Student: The target is a TcmI family type II polyketide cyclase from Actinomycetes.

Target sequence: MTSRVLMVSRMKPASAETVARLFAEHDQSDLPLKFGVTSRTLFHYQGMTLHLIQAEQEIFDNLPQLHTDPSFQHLNGRLAEHMTPLVDDWQGIRDSRAMEFYHRSWI

Starting minibinder: SKEEEMKKLFKRLKKKAEEILKKIEESLKKYEGLDDKDELIKEVIKKLKELRKEVKKFLKKLEKEYKKGNLNDEIKKAFRDIAWKFYGPGI

All structures and binding effects here are computed, not measured.

The first variant changes binder Arg80 to Lys and Gly88 to Ser. What happens?

Tutor: Arg80, in helix 3, lies against target Pro85 and Trp90 and forms a salt bridge with Asp88; Gly88, in the terminal loop, only grazes the target. Predicted affinity decreases. Lys80 trades the salt bridge for a backbone hydrogen bond, and Ser88's backbone bonds to target Asn76. Either substitution could be responsible.

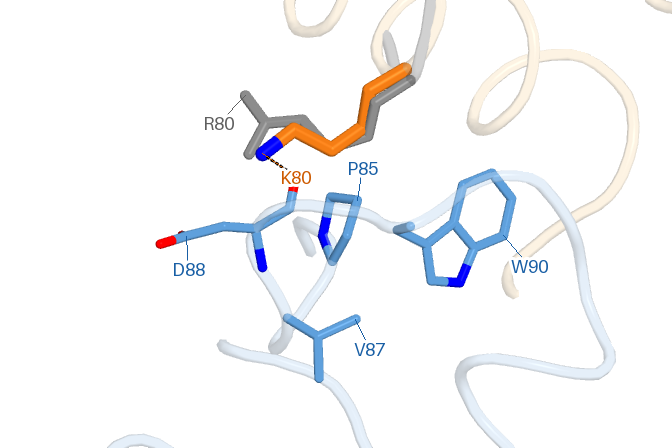
Arg80 to Lys near target Pro85, Asp88 and Trp90, with the old side chain gray, the new orange and target residues blue. Only one of the repeated predictions is pictured each time, with dashes for its possible hydrogen bonds; a bond that most other predictions lack is treated as absent in the text.

Student: What about Arg80 to His with Gly88 to Trp?

Tutor: From the same starting contacts, this variant underperforms badly in silico. No reliable binding arrangement emerges, so contacts cannot explain why.

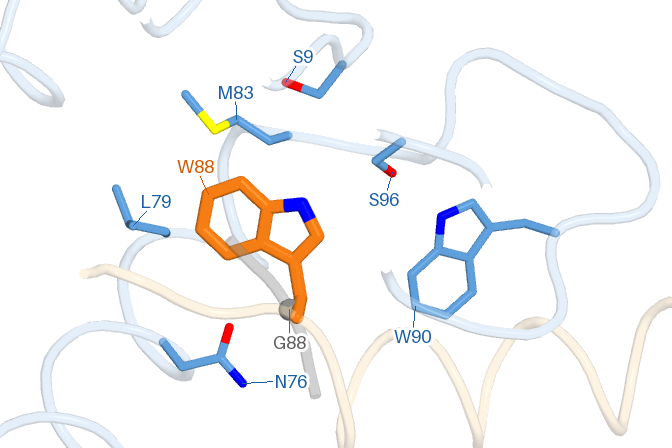
Gly88 to Trp near target Asn76, Met83 and Trp90.

Student: And Tyr87 to Arg with Gly88 to Phe?

Tutor: Next to that glycine, binder Tyr87 touches target His67, Trp90 and Gly92. The pair is predicted to diminish binding greatly. Again the binder cannot be placed with confidence; perhaps its loop has little room for bulk at 88.

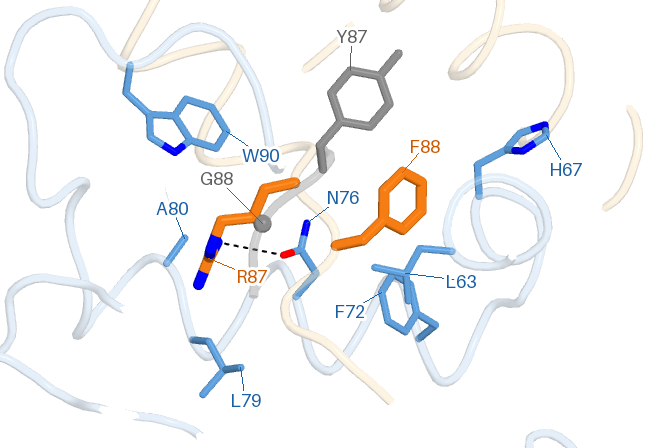
Tyr87 to Arg and Gly88 to Phe near target His67, Asn76 and Trp90.

Student: How about Lys76 to His and Ile91 to Glu?

Tutor: Binder Lys76, in helix 3, has no lasting contact, while terminal Ile91 nestles among target Met7, Ile53, Ile59, Phe60 and Leu66. Predicted affinity decreases sharply, so the starting design stands. His76 reaches target Asp89, and Glu91 shifts to target Phe72 and Ile93. That hydrophobic pocket probably disfavors a charge.

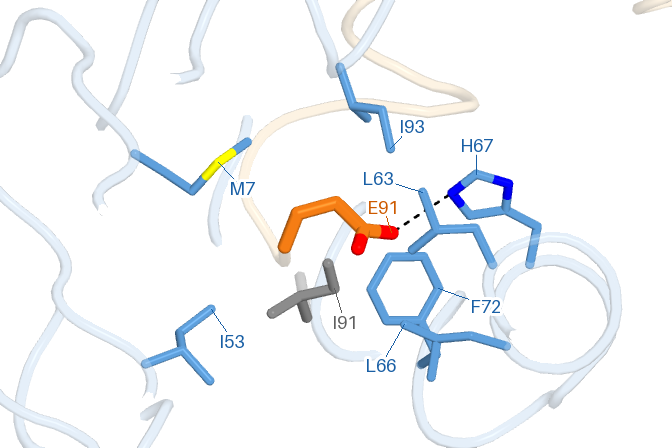
Ile91 to Glu near target Met7, Ile53 and Phe72.

Student: What do Lys23 to Tyr and Ile91 to Phe do?

Tutor: Lys23, in helix 1, makes no stable contact, and Ile91 occupies that pocket. This variant outperforms in silico and becomes the best design so far. Tyr23 meets target Pro64, His67 and Thr68. Phe91 keeps most pocket contacts and adds target Phe72, Ile93 and a backbone hydrogen bond to Arg40. Both rings plausibly bury more surface.

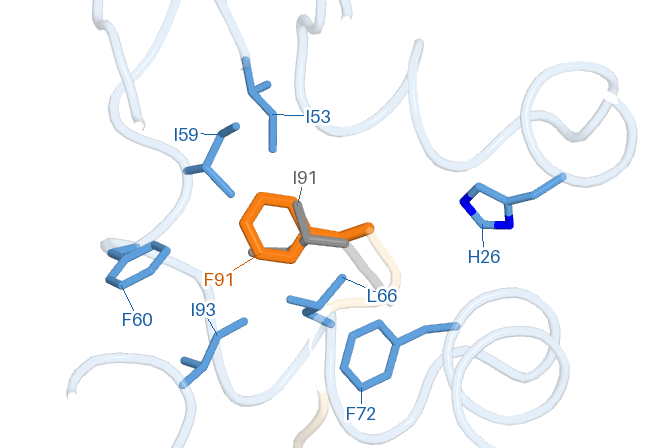
Ile91 to Phe among target Ile53, Phe60 and Phe72.

Student: And Tyr31 to Glu with Gly90 to Ile?

Tutor: Tyr31, in helix 1, rests on target Pro70 and hydrogen-bonds to Thr68's backbone; the binder's loop residue Gly90 bonds to target Asn76. The pair is predicted to be deleterious. Ile90 adds packing against target Phe72, Leu75 and Leu79, but Glu31 loses the Thr68 bond, which may outweigh that gain.

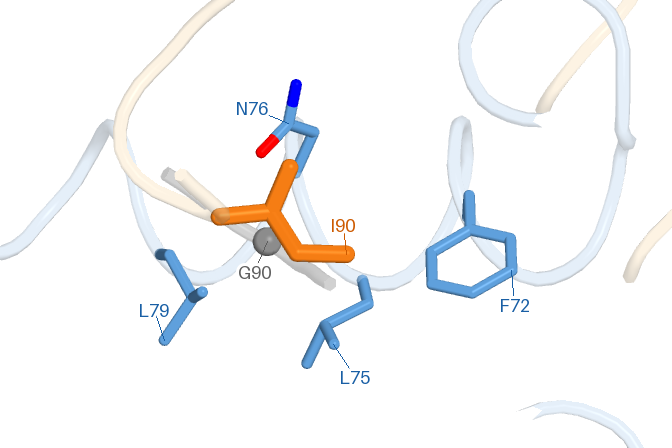
Gly90 to Ile near target Phe72, Leu75 and Leu79.

Student: What of Leu40 to Tyr and Arg80 to Gly?

Tutor: Leu40, in helix 2, touches target Pro70 and His74, and Arg80 still pairs with target Asp88. Predicted affinity decreases. Tyr40 adds hydrogen bonds to target Pro70 and Ser71, but Gly80 hardly reaches the target and may also loosen its helix.

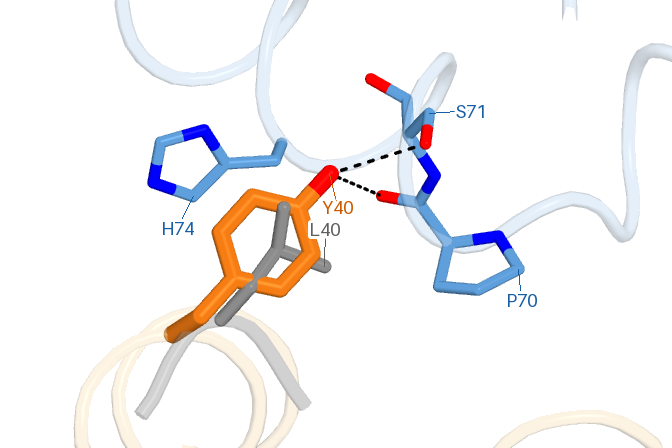
Leu40 to Tyr beside target Pro70, Ser71 and His74.

Student: And Leu40 to Met with Arg80 to Ser?

Tutor: The same contacts are at stake. This pair is predicted to boost binding and is carried forward. Flexible Met40 spreads over target Pro70, Ser71 and His74, while Ser80 touches target Trp90 and hydrogen-bonds to its backbone. The salt bridge therefore seems dispensable.

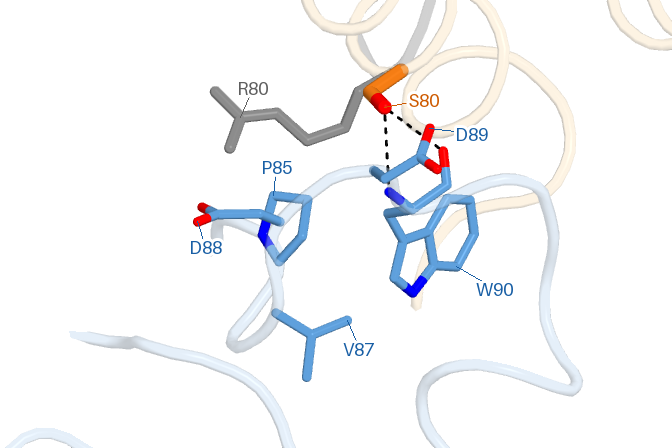
Arg80 to Ser near target Asp88 and Trp90.

Student: How do Met40 to Thr and Phe91 to Asn fare?

Tutor: Met40 covers that patch and Phe91 fills the pocket. The variant underperforms in silico. Thr40 retains only target His74, and Asn91 scarcely brushes the pocket walls. Both side chains may be too short.

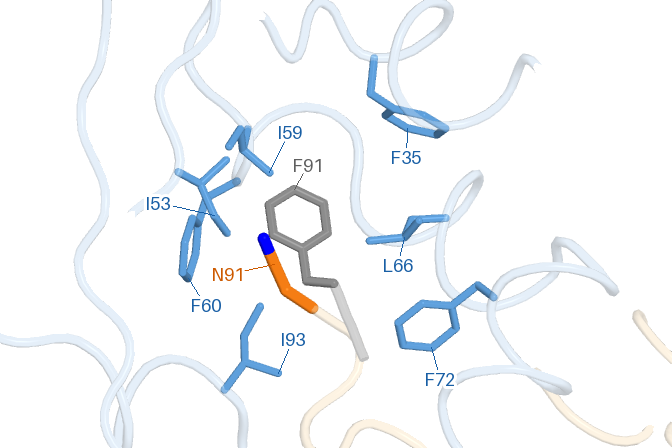
Phe91 to Asn near target Ile53, Leu66 and Ile93.

Student: What about Met40 to Ser and Ala83 to Gln?

Tutor: Met40 spans target Pro70, Ser71 and His74; binder Ala83, in helix 3, sits against target Trp90 and Gln91. The result is predicted to be strongly deleterious. Ser40 keeps only His74. Gln83 bonds to Trp90's backbone, but binder Phe79 and Ser80 lose packing, suggesting that the longer side chain displaces its neighbors.

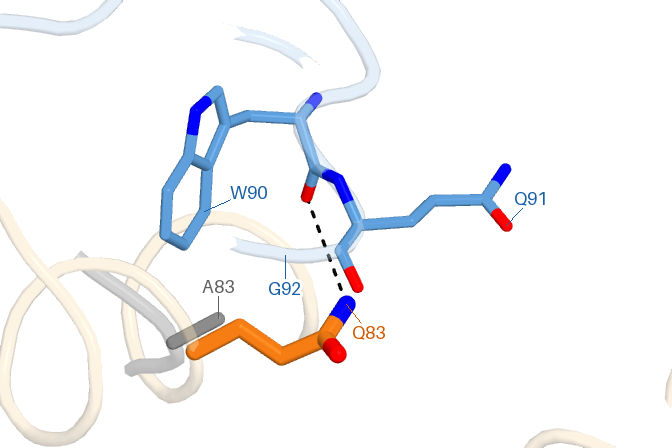
Ala83 to Gln beside target Trp90 and Gln91.

Student: And Lys47 to Tyr with Tyr87 to Ala?

Tutor: Lys47, in helix 2, bonds to target Gln73 and touches Gly77; Tyr87 lies against target His67, Trp90 and Gly92. Predicted affinity increases, making this the best design so far. Tyr47 rests on Gly77, Ala87 keeps His67, and binder Ser27 and Tyr31 now bond to Gln73. The binder may settle more favorably, though neither substitution can be credited alone.

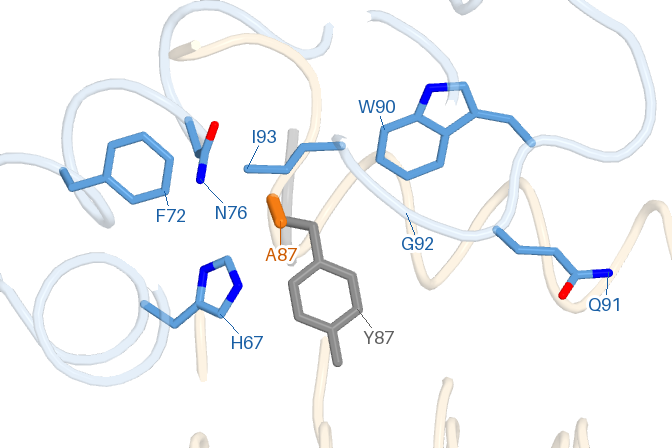
Tyr87 to Ala near target His67, Trp90 and Gly92.

Student: What follows from Lys30 to His and Phe91 to Gln?

Tutor: Lys30, in helix 1, skims target Thr68; Phe91 fills the pocket, its backbone bonded to target His51. The pair is predicted to be neutral and is not kept. His30 makes no lasting contact, and Gln91 packs against target Ile53 and Ile93. The contacts do not explain why losing the ring costs so little.

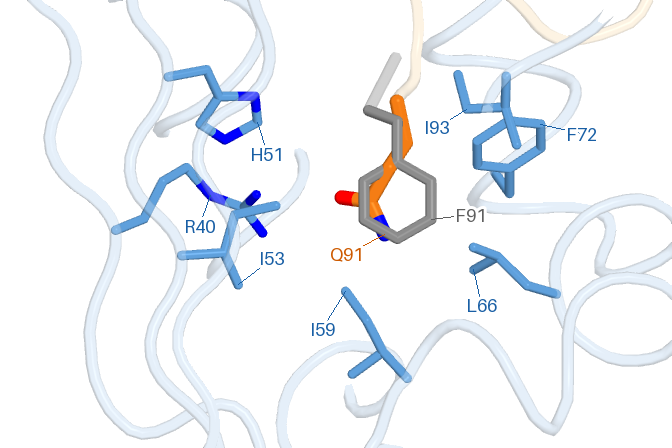
Phe91 to Gln near target His51, Ile53 and Ile93.

Student: And Tyr47 to Lys with Phe91 to Asn?

Tutor: Tyr47 covers target Gly77, with Phe91 in the pocket. Predicted affinity decreases. Lys47 bonds to Gly77's backbone and Asn91 to target His67, but much pocket packing disappears, as do the bonds from binder Ser27 and Tyr31 to target Gln73. The new polar contacts apparently cannot compensate.

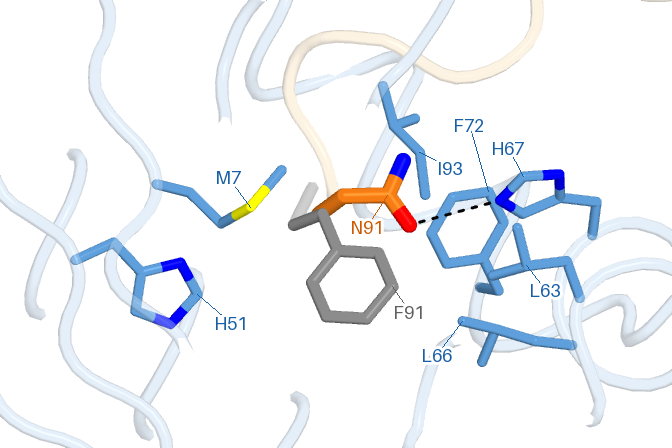
Phe91 to Asn near target His51, His67 and Phe72.

Student: How about Lys85 to Arg and Phe86 to Ile?

Tutor: At the end of helix 3, Lys85 grazes target Asn76 and Phe86 leans on target His67. These substitutions are predicted to diminish binding. Both new residues bond to Asn76 through their backbones, but Ile86 misses His67, which may prefer an aromatic partner.

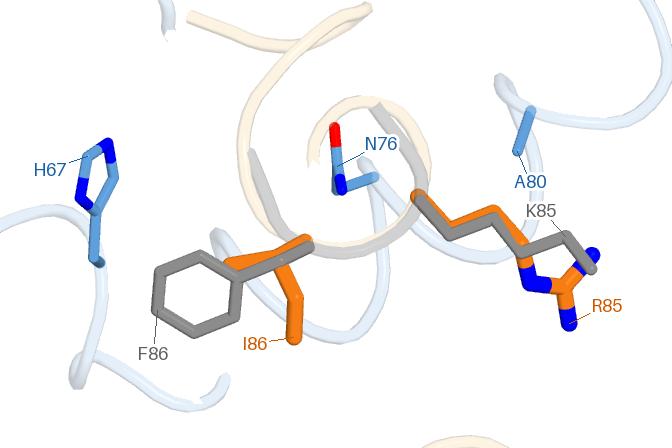
Lys85 to Arg and Phe86 to Ile near target His67 and Asn76.

Student: What do Met40 to Tyr and Phe91 to Trp do?

Tutor: Met40 lies along target Pro70, Ser71 and His74, and Phe91 is in the pocket. The variant underperforms by a wide margin in silico. Yet Tyr40 keeps its patch and bonds to Ser71, and Trp91 retains most pocket contacts. The contacts leave this unexplained, though the larger rings could strain the fit.

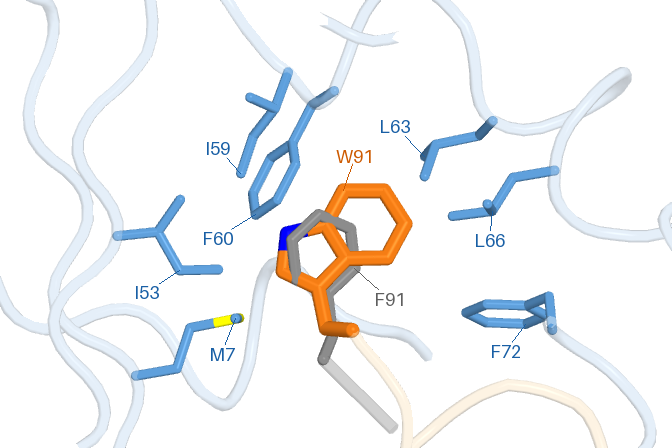
Phe91 to Trp among target Ile53, Phe60 and Leu63.

Student: And Tyr31 to Thr with Gly88 to Phe?

Tutor: Tyr31 engages target Thr68, Pro70 and Gln73, while Gly88 makes only glancing contact. Predicted affinity decreases steeply. Phe88 reaches target Leu79 and Met83, but Thr31 hardly meets Pro70, and binder Met40 slips off Pro70 and Ser71. Lost anchoring, a distorted loop or both could be responsible.

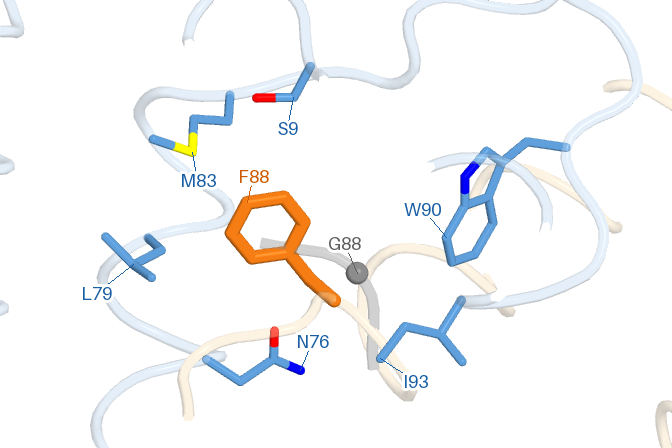
Gly88 to Phe near target Asn76, Leu79 and Met83.

Student: What about Ala17 to Thr and Phe91 to Leu?

Tutor: Ala17, in helix 1, has no stable contact, unlike Phe91 in its pocket. Predicted affinity is essentially unchanged, and the pair is not kept. Thr17 stays unengaged, while Leu91 touches target Met7, Ile53 and Phe60, probably preserving enough hydrophobic packing.

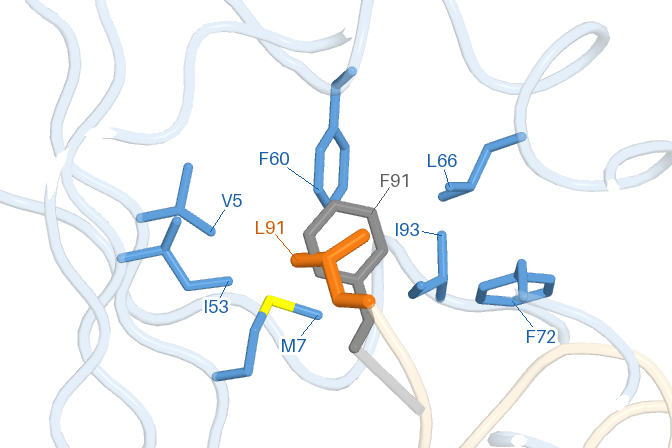
Phe91 to Leu among target Met7, Ile53 and Phe60.

Student: Which design is best overall?

Tutor: The one carrying Lys23 to Tyr, Leu40 to Met, Lys47 to Tyr, Arg80 to Ser, Tyr87 to Ala and Ile91 to Phe. It far outperforms the start in silico, with a confidently modelled interface.

Final sequence: SKEEEMKKLFKRLKKKAEEILKYIEESLKKYEGLDDKDEMIKEVIKYLKELRKEVKKFLKKLEKEYKKGNLNDEIKKAFSDIAWKFAGPGF

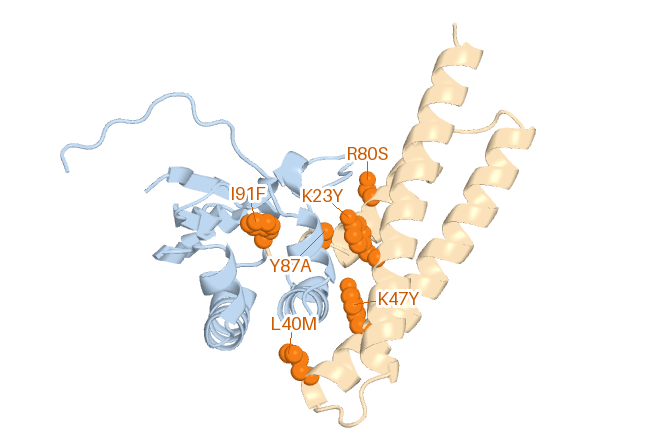
The final complex, with the target pale blue, the binder pale orange and side chains that differ from the start as orange spheres.

Student: What does this target want from a binder?

Tutor: Substitutions come in pairs here, so individual preferences are inferences. The predictions favor Phe or Leu at binder position 91, in the pocket lined by target Met7, Ile53 and Phe60. Gln is tolerated, but variants with Glu, Asn or Trp fare worse.

Along the target stretch from Pro64 to Gly77, they favor binder tyrosines at 23, 31 and 47, flexible Met at 40 and Phe at 86. Small side chains suit binder positions 80, 83 and 87, as Ser, Ala and Ala. Binder Trp84, never varied, packs broadly against target Ser9, Met83, Pro85 and Trp90.

The predictions argue against replacing binder Gly88, shortening Tyr31, or putting Ser, Thr or Tyr at 40. Overall, they favor well-fitted packing over simply adding bulk or hydrogen bonds.